Fitting an antibody to a YcfA-like protein

How does an antibody grip a surface crowded with charges? This site on a YcfA-like protein from Alphaproteobacteria mixes arginines and acidic side chains with glutamines, histidines and a few nonpolar residues. Whatever covers a polar group must make up for the water it displaces. Every structure here is computed, and every statement about binding is inferred from those structures, with nothing measured.

The target sequence is: MCALRTIRLIDRMRKNPQSDWKIDDVITVCREHGLQCQPPRGGGSHYKVAHDRIREIVTIPYKRPIKPVYIRKLVKLVDAVEGR

The starting antibody Fv is: VH: DVQLQESGPSLVKPSQTLSLTCSVTGDSITSGHWSWIRKFPGNRLEYMGYVLYRGRAYYNPSLKSRISITRDTSKNQYYLDLNSVTTEDTATYYCANALLDYWGQGTLVTVSA VL: DIVLTQSPATLSVTPGNSVSLSCRASQSVDSWLHWYQQKSHESPRLLIKFASTLESGIPSRFSGSGSGTDFTLSINSVETEDFGMYFCQQSHRGGRTFGGGTKLEIK

Numbering runs sequentially along each chain. Antibody residues are marked heavy-chain or light-chain, and the residues they contact are the target's.

We begin with light-chain T53I and S91T. The threonine, in CDR-L2, has no steady contact, while the serine, in CDR-L3, hydrogen-bonds to target Q36 through backbone and side chain. Predicted binding is much stronger, and this mutant becomes the current lead. T91 keeps both bonds and I53 rests against target P39. That new nonpolar contact plausibly helps, though the two substitutions share the credit.

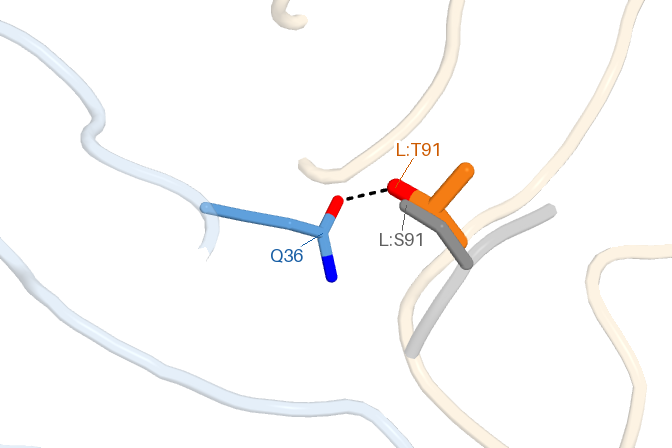
Light-chain S91T beside target Q36, with the old side chain gray, the new one orange and target residues blue. Each close-up shows one of several predicted models, with close polar atoms joined by dashes; the text counts only contacts that most of the models share.

Now take heavy-chain Y50R, in CDR-H2, with light-chain S31A. The tyrosine hydrogen-bonds to target H51, and the serine to R41. The mutant scores far below the current lead. R50 keeps the H51 bond and forms a salt bridge with D52, but sits close to target R53, while A31 loses its bond. Charge repulsion and the missing hydroxyl may outweigh the new bridge.

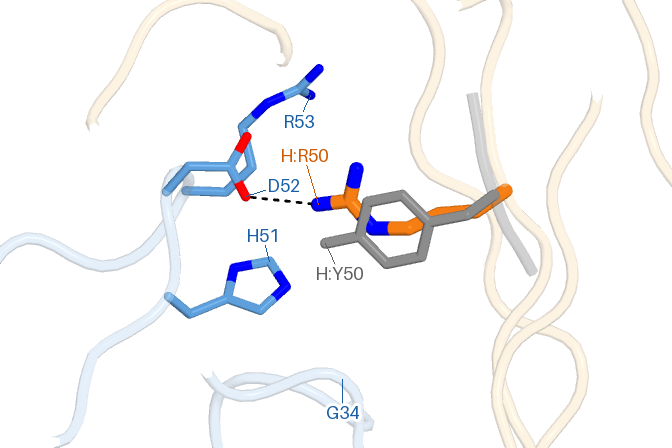
Heavy-chain Y50R with target G34, H51, D52 and R53.

Heavy-chain L52M comes with light-chain T91H. The leucine lies against target H33, V81 and E82, and the threonine holds Q36. Predicted affinity is essentially unchanged. Methionine still covers V81 and E82, and histidine keeps the backbone bond to Q36, with packing perhaps compensating for the lost side-chain bond.

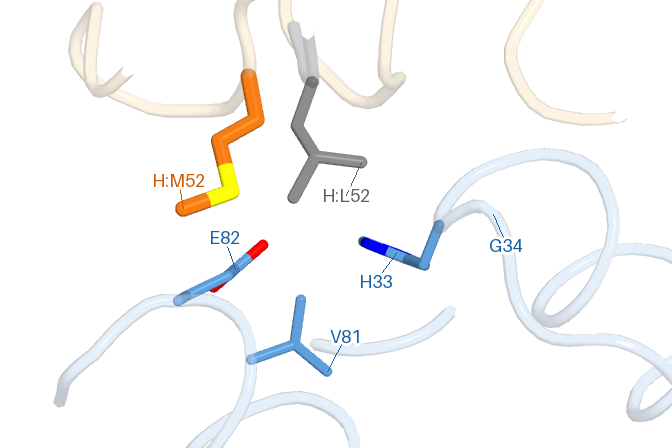
Heavy-chain L52M with target H33, G34, V81 and E82.

Consider heavy-chain R54K and L99K. The arginine leans on target E82 near the like charge of R84, and the leucine, in CDR-H3, touches R31. This pair ranks worse. K54 only grazes E82 and K99 finds no steady partner, so the likely cost is packing surrendered without a salt bridge in return.

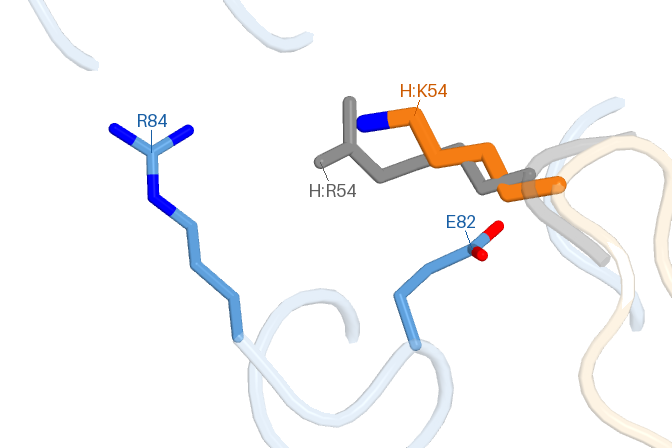
Heavy-chain R54K with target E82 and R84.

Heavy-chain L52F revisits the leucine on target H33, V81 and E82, together with heavy-chain Y102F, where the tyrosine has no steady contact. The prediction is about the same. F52 packs only against V81, and F102 stays unengaged. With leucine, methionine and phenylalanine all accommodated, covering V81 may matter more than exact shape.

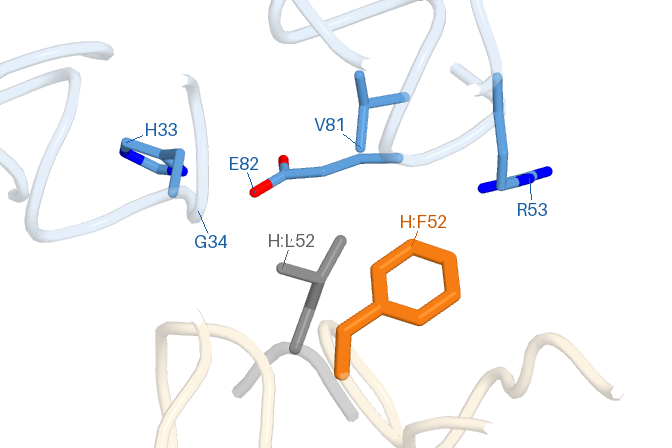
Heavy-chain L52F with target H33, G34, R53, V81 and E82.

Next come heavy-chain H33A and Y58F. The histidine, in CDR-H1, hydrogen-bonds to the backbone of target R31 and G34. The tyrosine lies against H51 and R53 and bonds to the backbone of V81. Here we have a predicted gain, and both substitutions enter the current lead. A33 merely brushes the target, while F58 packs against H51, R53 and V81. Light-chain R96 now bonds to the G34 backbone, and light-chain G95 to D52. Trimming the side chains may let neighbouring loops settle against the target.

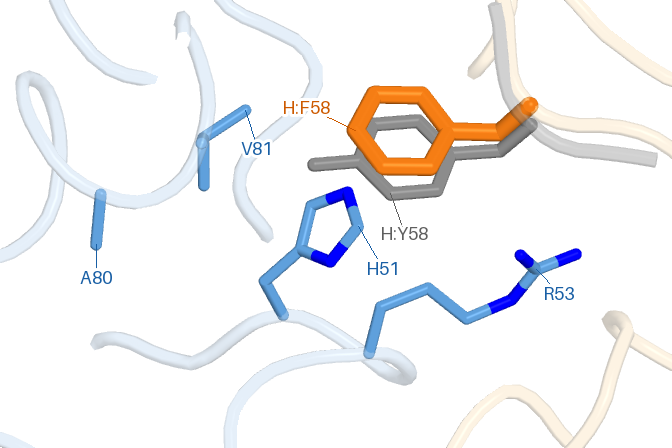
Heavy-chain Y58F with target H51, R53, A80 and V81.

Heavy-chain G32Q and A98I enlarge two small residues. The glycine skims target R31 and E32, and the alanine has no steady contact. The mutant ranks level with the current lead, which stays. Q32 reaches R31 and I98 reaches G34, but heavy-chain D101 loses a salt bridge to R31, so the changes may cancel.

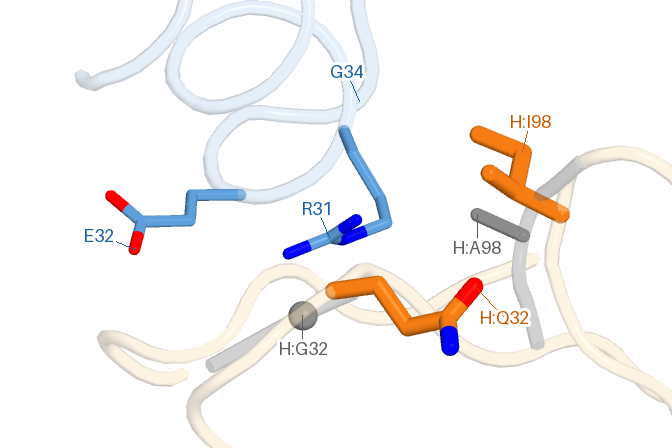
Heavy-chain G32Q and A98I with target R31, E32 and G34.

Now combine heavy-chain Y50N with light-chain F50Q, T91Q and G94T. The tyrosine bonds to target H51, the phenylalanine covers C37, Q38 and P39, the threonine holds Q36, and the glycine grazes D52. Predicted binding is weaker. N50 loses its contact, and Q50 bonds to the C37 backbone but packs only against Q38. Q91 loses the side-chain bond, and T94 adds little. The light-chain D30 salt bridge to K48 also disappears, leaving several possible causes.

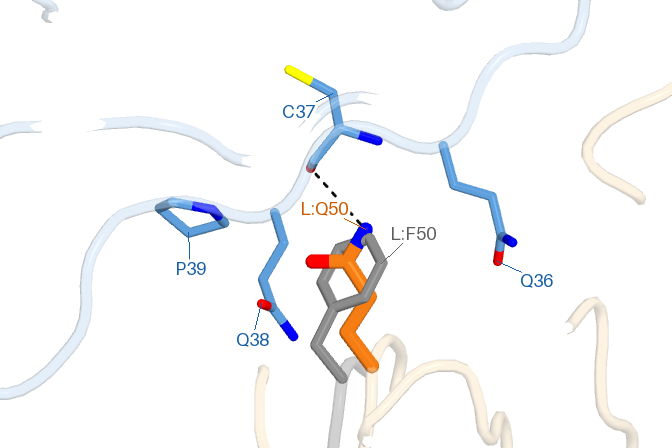
Light-chain F50Q with target Q36, C37, Q38 and P39.

Heavy-chain D101P and light-chain F50R replace the aspartate paired with target R31 and the ring over C37, Q38 and P39. Predicted affinity holds about steady. P101 has no lasting contact and R50 packs only against Q38. New hydrogen bonds from heavy-chain Y50 to D52 and heavy-chain Y53 to R8 may compensate. Neither the bridge nor the ring appears indispensable.

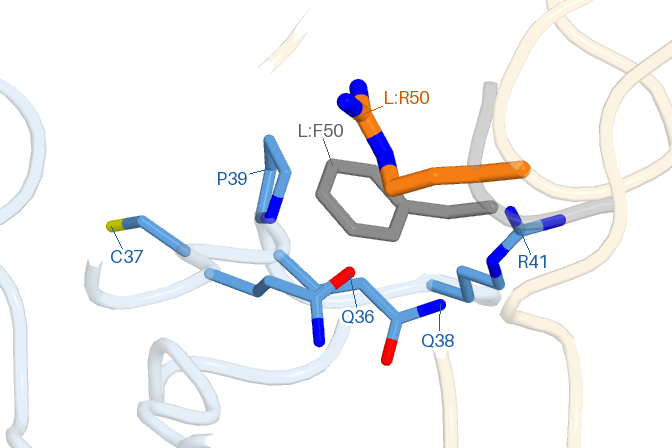
Light-chain F50R with target Q36, C37, Q38, P39 and R41.

Take heavy-chain S31A, A33Y and F58Y with light-chain R93N. The serine and alanine lightly touch the region around target R31, the phenylalanine covers H51, R53 and V81, and the arginine bonds to the R55 backbone. The result is a predicted loss. A31 stays peripheral, Y33 meets G34, Y58 regains its V81 bond, and N93 lets go of R55. The bonds that light-chain R96 and G95 gained earlier vanish, suggesting that bulk at heavy-chain 33 or 58 may hinder that loop.

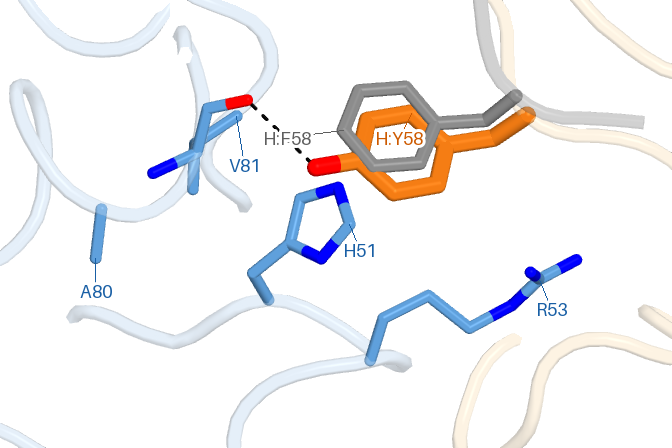
Heavy-chain F58Y with target H51, R53, A80 and V81.

Heavy-chain G32Q returns, with heavy-chain L99N and D101S and light-chain G95P. G32 and L99 only skim target R31 and its neighbours, D101 pairs with R31, and the G95 backbone bonds to D52. This mutant scores above the current lead and replaces it, carrying all four substitutions forward. Q32 packs against R31, while N99, S101 and P95 have no steady contact. Target D52 gains bonds from heavy-chain Y50 and the light-chain G94 backbone. Proline may stiffen CDR-L3 in a useful shape, but no substitution is isolated, and G32Q brought no predicted gain in its earlier pairing.

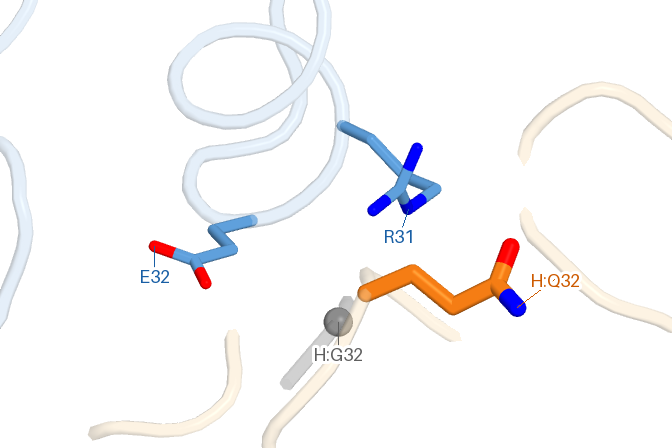
Heavy-chain G32Q with target R31 and E32.

We turn to heavy-chain F58I with light-chain F50Y, S52L and H92N. F58 covers target H51, R53 and V81, and F50 covers C37 through P39. The serine grazes R41, and the histidine H51 and D52. Predicted affinity is lower. Y50 adds a bond to the C37 backbone, L52 meets R41, and N92 remains marginal. I58, however, reaches only R53, and heavy-chain Y59 loses its backbone bond to that residue. Losing the broad ring is a likely cause.

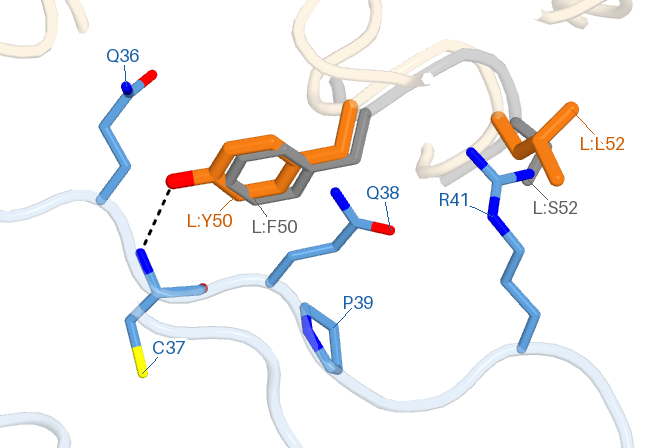
Light-chain F50Y and S52L with target Q36, C37, Q38, P39 and R41.

Heavy-chain Y50F and light-chain T91A each remove a hydroxyl, one bonded to target H51 and D52, the other to Q36. The mutant ranks worse. F50 merely rests against H51, and A91 keeps only its backbone bond. Those polar target groups probably need partners once covered, though we cannot say which hydroxyl counts more.

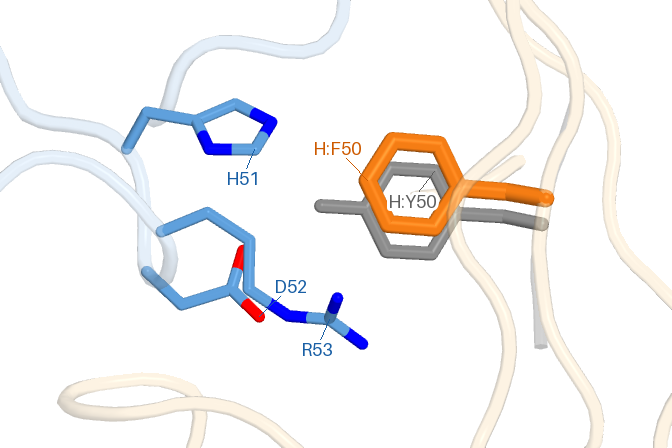
Heavy-chain Y50F with target H51, D52 and R53.

Now try heavy-chain R54K and F58V with light-chain D30W and I53D. R54 brushes target R8, D11 and E82, and F58 spans H51, R53 and V81. D30 pairs with K48, and I53 rests on P39. The predicted loss is large. K54 sits near the like charge of R84, V58 reaches only R53, W30 trades the salt bridge for contact with I57, and D53 hardly meets P39. Heavy-chain R56 and Y59 also lose hydrogen bonds. Several anchors go together, which probably explains the size of the drop.

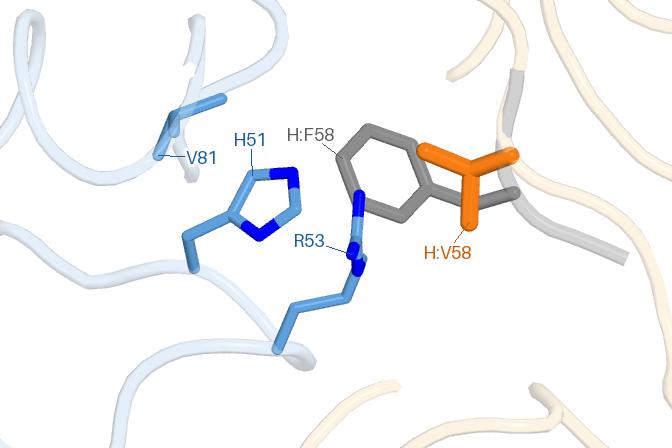
Heavy-chain F58V with target H51, R53 and V81.

Heavy-chain S31P and R54V alter two light contacts, the serine's with target R8, R31 and E32 and the arginine's with R8, D11 and E82. Predicted binding is much the same. P31 remains peripheral and V54 packs against E82, perhaps offsetting the R8 contacts lost by heavy-chain T30 and Y53. Position 54 does not seem to need a positive charge.

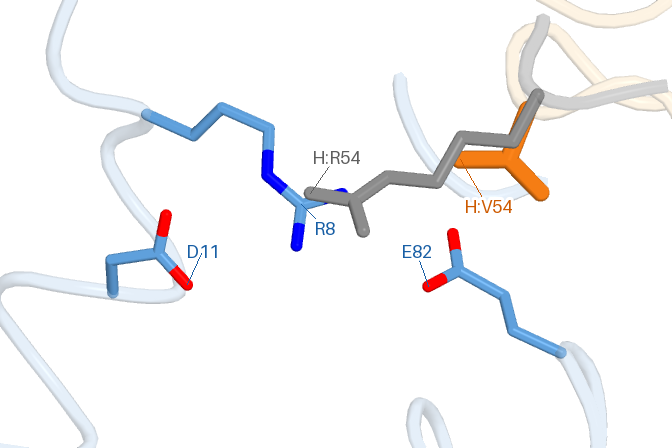
Heavy-chain R54V with target R8, D11 and E82.

The best design overall carries heavy-chain G32Q, H33A, Y58F, L99N and D101S with light-chain T53I, S91T and G95P. Its predicted binding is far stronger than the starting antibody's, and its interface is modelled with confidence.

Its sequence is: VH: DVQLQESGPSLVKPSQTLSLTCSVTGDSITSQAWSWIRKFPGNRLEYMGYVLYRGRAFYNPSLKSRISITRDTSKNQYYLDLNSVTTEDTATYYCANANLSYWGQGTLVTVSA VL: DIVLTQSPATLSVTPGNSVSLSCRASQSVDSWLHWYQQKSHESPRLLIKFASILESGIPSRFSGSGSGTDFTLSINSVETEDFGMYFCQQTHRGPRTFGGGTKLEIK

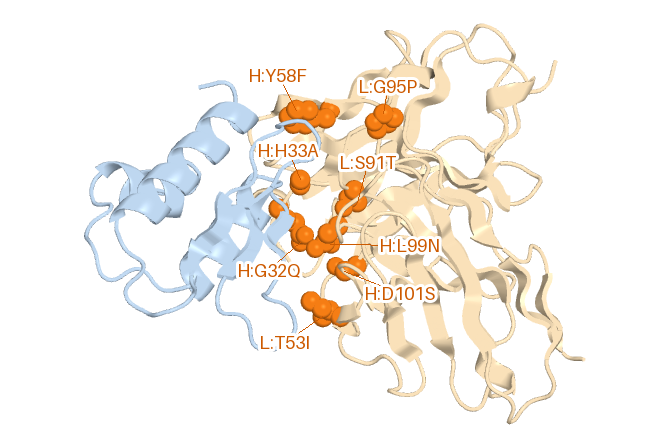
The final complex, with the target pale blue, the antibody pale orange and side chains that differ from the start as orange spheres.

So what does this target want? Since substitutions always came in groups, preferences at single positions are inferences. The predictions favor tyrosine at heavy-chain 50, bonding to target H51 and D52, with light-chain R96 also pairing with D52. They favor phenylalanine at heavy-chain 58 across H51, R53 and V81, a nonpolar residue at heavy-chain 52 on V81, and a small one at heavy-chain 33.

Along the target's other patch, they favor isoleucine at light-chain 53 on P39, threonine at light-chain 91 on Q36, and aspartate at light-chain 30 opposite K48. Light-chain W32 and F50 supply the packing around Q38, although the latter tolerates some change.

The predictions argue against arginine at heavy-chain 50 beside target R53, branched aliphatic residues at heavy-chain 58, lysine at heavy-chain 54, and removing both hydroxyls that serve H51, D52 and Q36. A new salt bridge or hydrogen bond does not by itself ensure a predicted gain on this surface.